Student: An arginine in a loop near the target's C-terminus offers both a long side chain and an accessible backbone. The target is bacterial glycogen synthase, possibly just one domain: MRDLPDGRIRYYGAVNPAARPGEMAGRRLVREWSPQTSRTRTWHETLDHAGNIRQIRPETKFTGGNKVHYQFDTNRKYIGQW

The starting nanobody is: EVQLVESGGGLVQPGGSLTLSCAASGSSAFFEYMAWYRQAPGKKRELVAEIYIDGDKDYMDSVKGRFTISRDNAKNSVYLQMNSLRAEDTAVYYCAADDGTRGGRTISHWGQGTLVTVSS

Modelled complex:
């Protein structure tokens, strides 16, 4: 759990390791609460072995009921989605 | 090093409109959360609108229905369309972003600000 400077609280779940060896280390659940709006947001992050976020997948309620996977390179550049 | 650069501020009459823009420069680093804050003289900086990577957004009550936040993920940019401007909207508007790093703060980057003056 992490207090954010603007008052939001973010909780990082444990990294669930990738099923196969490869570029990605694993995936974690991230949950955030905003005191300003009383809203909770939840998303999944896929991390490489250096700890870079390579994929963000918001919970489907935020993306119209479909899984949308936002992709990033090692420099945090957005490179597309699927 | 990433810098946030605001533009679009200016002097406008009550009831008028302005579009604020904020673009990241110097790097292509992506921000999962972007926001607009404002600070009027003698007041604390306050959240105006916020937007996440998926387009989920929220607003402070006093601007709902008048302001619209949007973002362009490919350009790493955020926008604030301000309509039906009022004198109380006069402030310096700041772009803010969260790069989501474990070691960073939620608002890891701030722009320099752009002045919006609403006056007859």
């Amino acid at each position: 759990m992490r207090d954010l400077p603007d008052g939001r609280i973010r909780y990082y779940g444990a990294v669930n390791p990738a099923a196969r060896p490869g570029e990605m280390a694993g995936r974690r659940l991230v949950r955030e609460w905003s005191p300003q709006t009383s809203r909770t947001r939840t998303w999944h992050e896929t991390l490489d072995h250096a700890g870079n976020i390579r994929q963000i997948r918001p919970e489907t309620k935020f993306t119209g009921g479909n899984k949308v996977h936002y992709q990033f390179d090692t420099n945090r550049k957005y490179i597309g989605q699927w | 090093e990433v810098q946030l650069v605001e533009s679009g501020g200016g002097l406008v009459q009550p009831g008028g409109s302005l579009t604020l823009s904020c673009a990241a420069s110097g790097s292509s680093a992506f921000f999962e959360y972007m926001a607009w804050y404002r600070q009027a003289p003698g007041k604390k900086r306050e959240l105006v609108a916020e937007i996440y990577i998926d387009g989920d957004k929220d607003y402070m009550d006093s601007v709902k229905g008048r302001f619209t936040i949007s973002r362009d993920n490919a350009k790493n940019s955020v926008y604030l369309q301000m309509n039906s401007l009022r004198a109380e909207d006069t402030a310096v508007y700041y772009c803010a972003a969260d790069d989501g790093t474990r070691g960073g703060r939620t608002i890891s980057h701030w722009g320099q600000g752009t002045l919006v003056t609403v006056s007859s």

How do they meet, numbering each chain sequentially?

Tutor: All structures and binding outcomes here are computed predictions, not measurements. That arginine, target Arg76, shares a backbone hydrogen bond with binder Phe30. Binder Ile53 rests against target Tyr70 and Phe72, while acidic binder residues pair with target Arg8, Arg10, Arg39 and Arg41.

Student: Is the variant with valine in place of Phe30 and phenylalanine in place of Ile53 better, worse or tied?

Tutor: Far worse, by prediction. CDR1 gives up the ring lying against target Phe72 and Arg76, and CDR2 gains bulk beside target Tyr70. No reliable binding arrangement emerges, and the two effects cannot be separated here.

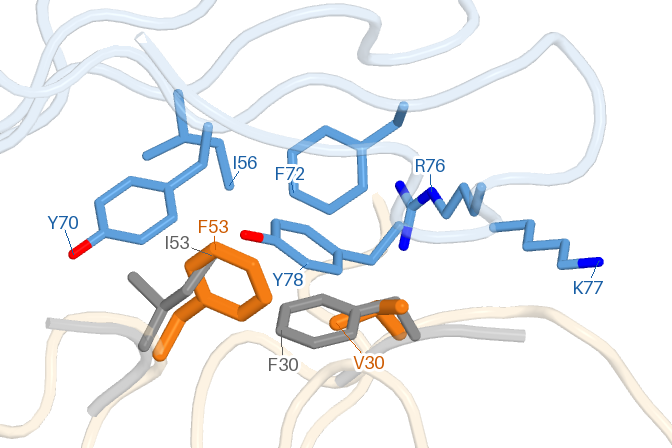
Valine for Phe30 and phenylalanine for Ile53, with old side chains gray, new ones orange, and target residues including Tyr70, Phe72 and Arg76 blue. Throughout, dashed lines are the polar contacts of just the one model drawn; the text counts only contacts that most of the models share.

Student: Would valine in place of Phe30 alone help or hurt?

Tutor: It is predicted to hurt, though less than the pair. The binder's placement becomes uncertain, perhaps because valine is too short to span target Phe72 and Arg76.

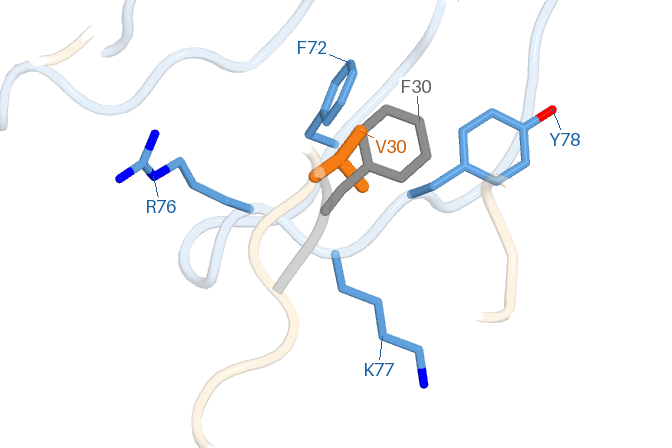
Valine for Phe30, near target Phe72 and Arg76.

Student: How do phenylalanine in place of Ala29 and valine in place of Thr106 affect recognition?

Tutor: Predicted recognition improves, making this the current lead. Ala29 only grazes target Arg76, whereas Phe29 lies against it. In CDR3, Val106 meets target Pro5 instead of Asp6. Added nonpolar contact from either may outweigh the lost salt bridge between binder Glu32 and target Arg10.

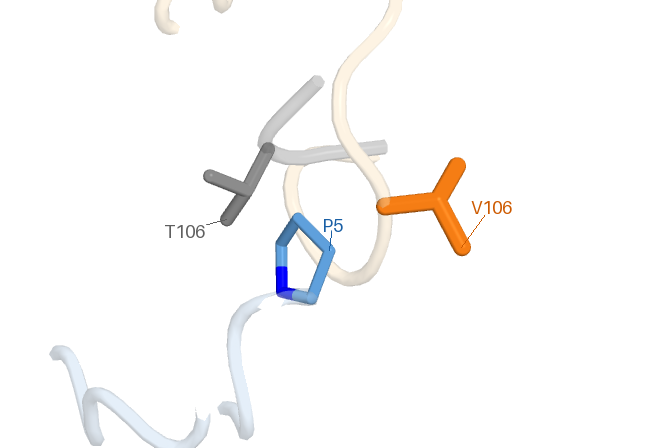
Valine for Thr106 near target Pro5, with the old binder overlaid on the new pose.

Student: How would you rate alanine in place of Glu50 with glycine in place of Asp56?

Tutor: Much worse in the modelling, with no dependable pose. Glu50 has no steady partner, but Asp56 pairs with target Arg39 and Arg41 and touches Phe62, so losing its charge is the likelier cause.

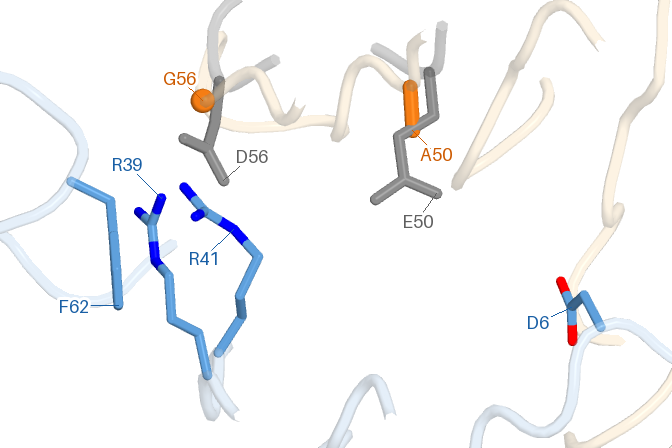
Alanine for Glu50 and glycine for Asp56, near target Arg39 and Arg41.

Student: Would tyrosine in place of Ser28, tryptophan in place of Ile53 and leucine in place of Asp58 help?

Tutor: They are expected to hurt badly, leaving the docking unresolved. Leucine cannot keep Asp58's salt bridge to target Arg39, and the new rings might crowd target Lys77, Tyr70 or Phe72.

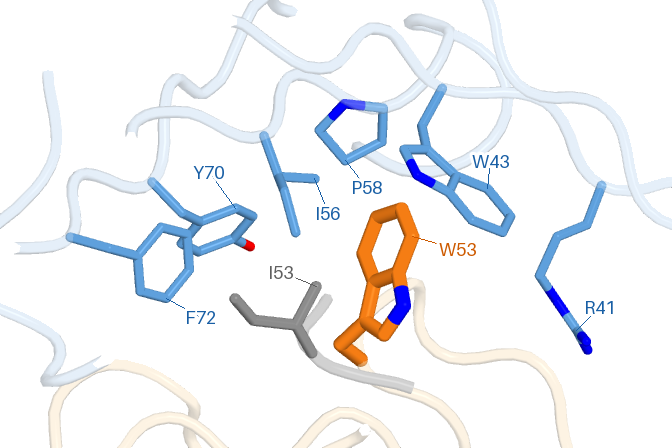
Tryptophan for Ile53, near target Trp43, Tyr70 and Phe72.

Student: What do valine in place of Phe30 and phenylalanine in place of Ile53 do to recognition in this lead?

Tutor: Modelled recognition suffers greatly, and no convincing complex forms. Phe30 now also reaches target Tyr78, so valine presumably leaves a broad patch uncovered.

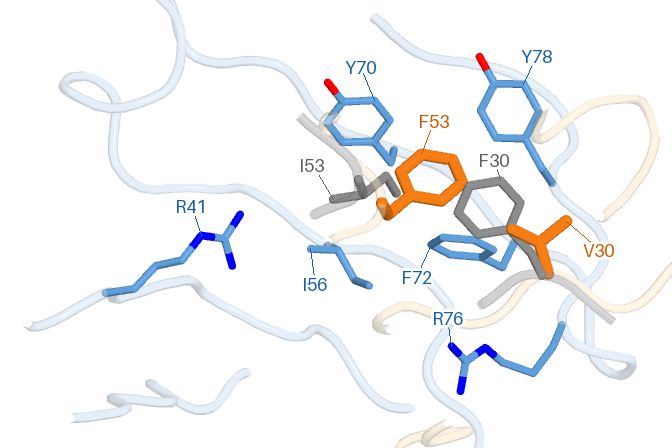
Valine for Phe30 and phenylalanine for Ile53, near target Tyr70, Phe72 and Tyr78.

Student: Better, worse or tied: histidine in place of Glu50 with aspartate in place of Tyr52?

Tutor: Far worse, as computed, with no trustworthy placement. Tyr52 hydrogen-bonds to target Arg8 and Glu32 and leans on Arg41. Aspartate lacks that reach and may repel the target's Glu32, although the histidine could contribute too.

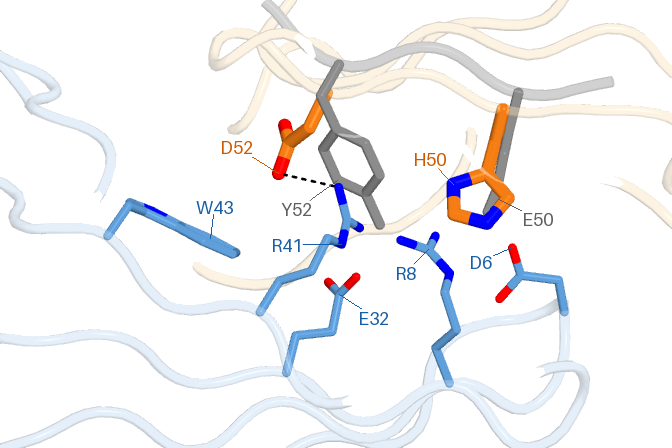
Histidine for Glu50 and aspartate for Tyr52, near target Arg8, Glu32 and Arg41.

Student: Would glutamine in place of both Phe29 and Asp99 help or hurt?

Tutor: Hurt, the prediction says. Both glutamines touch target Arg76, position 99 keeps its backbone hydrogen bond there, and binder Tyr37 gains a bond to target Asp6. These contacts don't explain the decline.

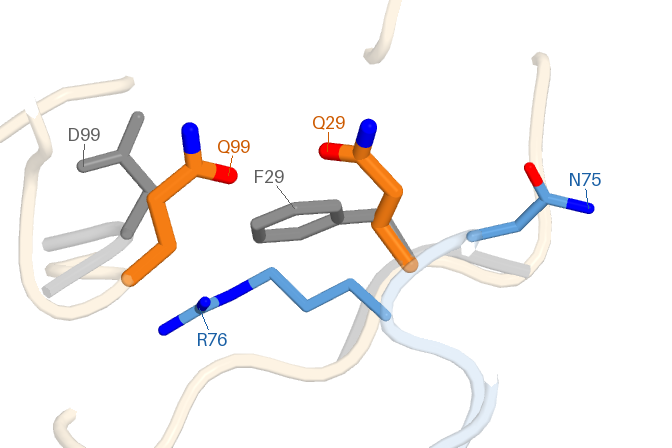
Glutamine for Phe29 and Asp99, near target Asn75 and Arg76.

Student: Can you explain how asparagine in place of Gly103 affects recognition?

Tutor: Computed recognition improves, and this becomes the current lead. Glycine skims target Arg2, while asparagine skims target Arg10 and Tyr12. Such faint contacts leave the gain unexplained.

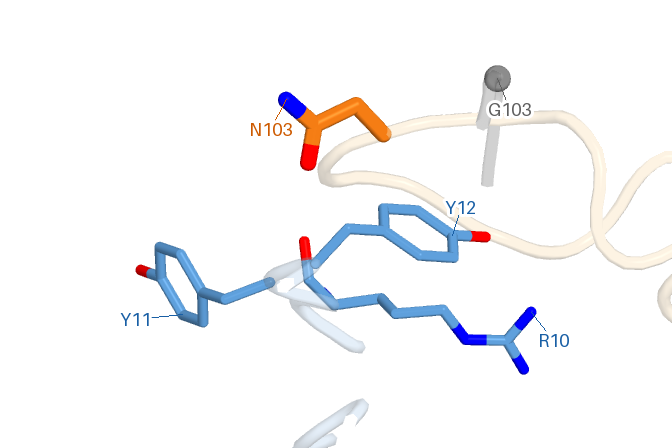
Asparagine for Gly103 near target Arg10 and Tyr12, with the old binder overlaid on the new pose.

Student: With Asn103 retained, where does valine in place of Phe30 rank?

Tutor: Far lower in predicted binding, without a settled pose. As the only substitution, it suggests that the ring's contacts with target Phe72, Arg76 and Tyr78 anchor the binder.

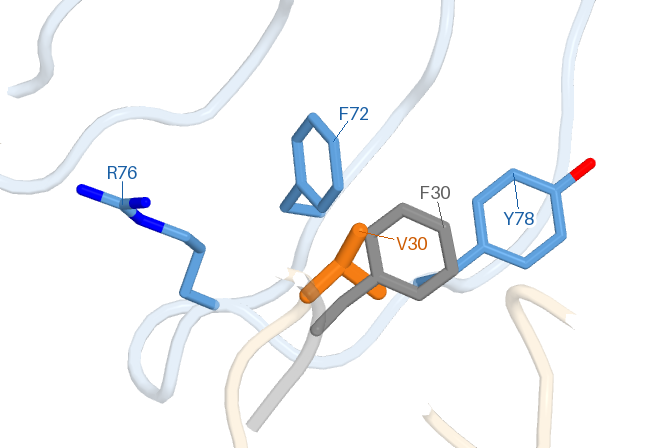
Valine for Phe30, near target Phe72, Arg76 and Tyr78.

Student: Would phenylalanine in place of Ser28 and arginine in place of Tyr52 help or hurt?

Tutor: They hurt modelled binding severely, and the orientation becomes unclear. Tyr52 bonds to target Glu32 and rests on target Arg41, which an arginine could repel. Phe28 might also fit poorly beside target Lys77.

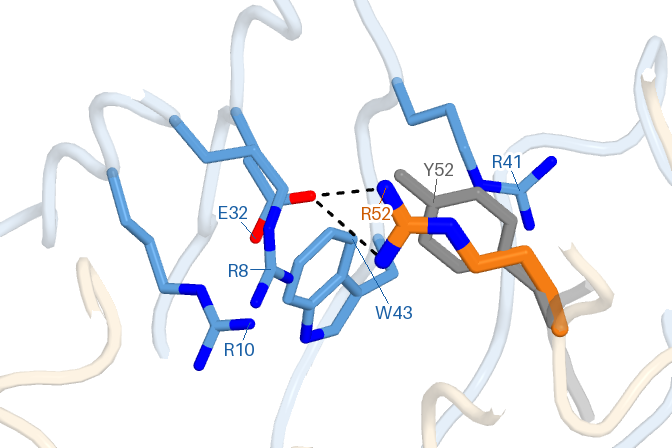
Arginine for Tyr52, near target Glu32 and Arg41.

Student: And recognition when the Asn103 lead takes valine in place of Phe30 and phenylalanine in place of Ile53?

Tutor: It again drops sharply in the prediction, with no credible arrangement. Removing the ring from target Phe72 is enough to do that in this lead, so we learn little about Phe53.

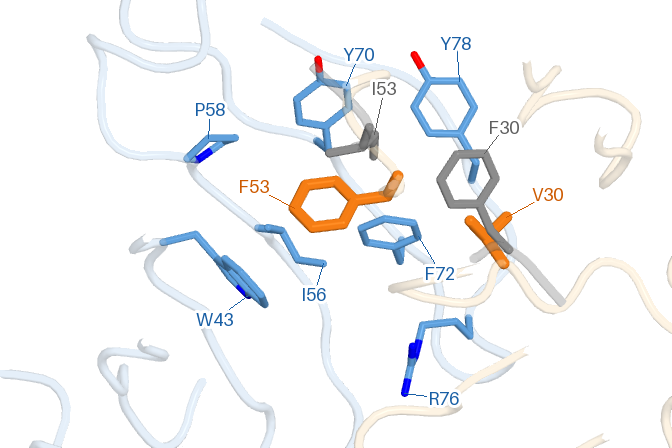
Valine for Phe30 and phenylalanine for Ile53, near target Trp43, Phe72 and Arg76.

Student: How would you tag tyrosine in place of both Phe30 and Asp98?

Tutor: Predicted worse. The binder shifts, with Tyr30 keeping target Phe72 and Arg76 but trading target Tyr78 for the target's Ile53 and Ile56. Tyr98 touches target Pro5 and gives up Asp98's salt bridge to target Arg10. Either exchange could be responsible.

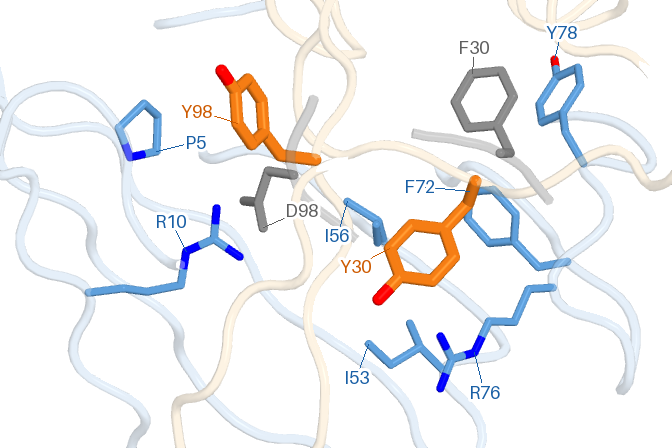
Tyrosine for Phe30 and Asp98, near target Pro5, Arg10 and Phe72.

Student: Would phenylalanine in place of Ile53, arginine in place of Asp99 and serine in place of Gly100 help or hurt?

Tutor: They help predicted binding, and all three enter the current lead. In a shifted pose, Phe53 leaves target Phe72 and nestles among target Trp43, Ile56, Pro58 and Tyr70. Gly100 offers only a backbone bond to target Tyr12, whereas Ser100 bonds to target Tyr12, Glu45 and Arg76. Arg99 lies against target Arg76 despite their like charges. Together these may offset binder Asp54's lost salt bridge to target Arg41.

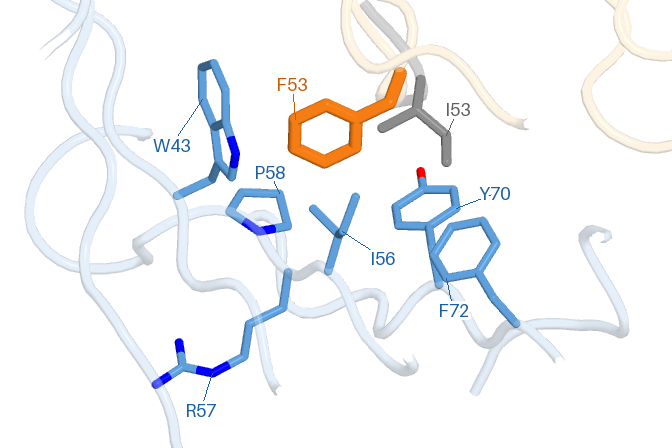
Phenylalanine for Ile53, near target Trp43, Ile56, Pro58 and Tyr70.

Student: What happens to recognition with methionine in place of Phe29 and tyrosine in place of Asp54?

Tutor: It is expected to improve, so the current lead takes both. Met29 preserves contact with target Arg76. Tyr54 keeps target Pro58 and Tyr70 and adds Phe62. A ring plausibly suits that nonpolar patch better than an unpaired carboxylate, though methionine may share the credit.

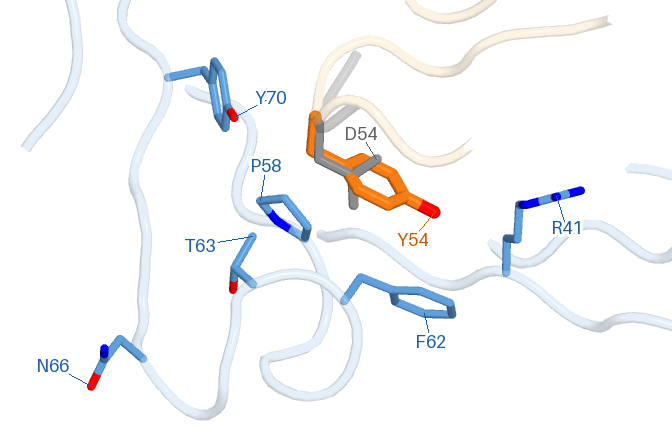
Tyrosine for Asp54, near target Pro58, Phe62 and Tyr70.

Student: Is tyrosine in place of binder Glu32 with valine in place of Asp56 better, worse or tied?

Tutor: Far worse, by computation. Binder Glu32 now pairs with target Arg76, which tyrosine merely brushes. Val56 touches target Phe62 but forfeits salt bridges to target Arg39 and Arg41. Binder Phe30 also loses its backbone bond. Removing both acids probably loosens the interface.

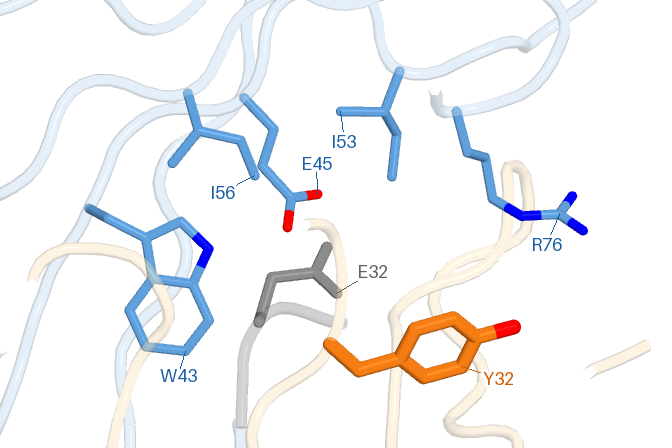
Tyrosine for binder Glu32, near target Trp43, Glu45 and Arg76.

Student: Would tryptophan in place of Phe30 and aspartate in place of Tyr52 help or hurt?

Tutor: They hurt greatly in the prediction, which finds no secure pose. Tryptophan may be too large for Phe30's niche beside target Phe72, and aspartate is unlikely to reproduce Tyr52's contacts with target Glu32, Arg41 and Trp43.

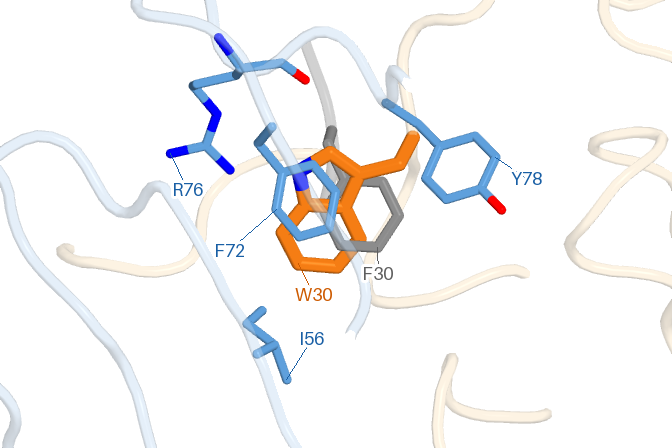
Tryptophan for Phe30, near target Ile56, Phe72, Arg76 and Tyr78.

Student: Which design comes out best overall?

Tutor: The one carrying Met29, Phe53, Tyr54, Arg99, Ser100, Asn103 and Val106. Its interface is confidently modelled, and its predicted binding is far better than the starting nanobody's: EVQLVESGGGLVQPGGSLTLSCAASGSSMFFEYMAWYRQAPGKKRELVAEIYFYGDKDYMDSVKGRFTISRDNAKNSVYLQMNSLRAEDTAVYYCAADRSTRNGRVISHWGQGTLVTVSS

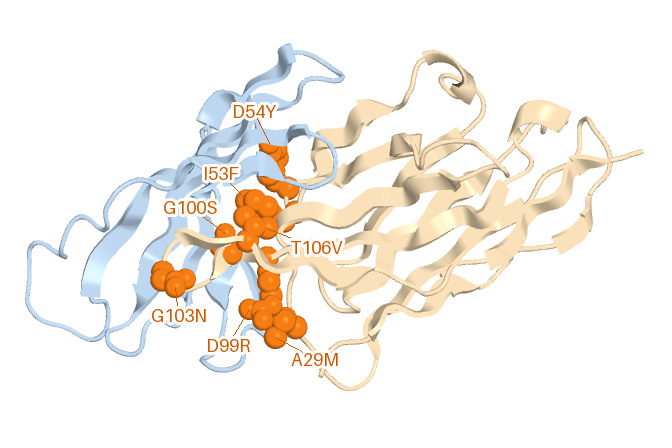
The final complex, with the target pale blue, the binder pale orange and the substituted side chains as orange spheres.

Student: So what does this target want from a binder?

Tutor: The predictions favor aromatic packing flanked by acids. Binder Phe30 covers target Ile56, Phe72 and Tyr78 and bonds to the backbone of Arg76. Binder Tyr52 hydrogen-bonds to target Glu32 and Arg41, while rings at binder positions 53 and 54 suit the patch around target Pro58 and Tyr70. Among the acids, binder Asp56 and Asp58 meet target Arg39 and Arg41, binder Asp98 meets target Arg8 and Arg10, and binder Glu32 meets target Arg76. In CDR3, the favored design has a small hydrogen-bonding residue at 100, asparagine at 103 and a nonpolar residue at 106.

The clearest thing to avoid is shrinking Phe30 to valine. The predictions also disfavor enlarging that ring, charging position 52 or removing those arginine-paired acids, though that evidence comes from combined substitutions.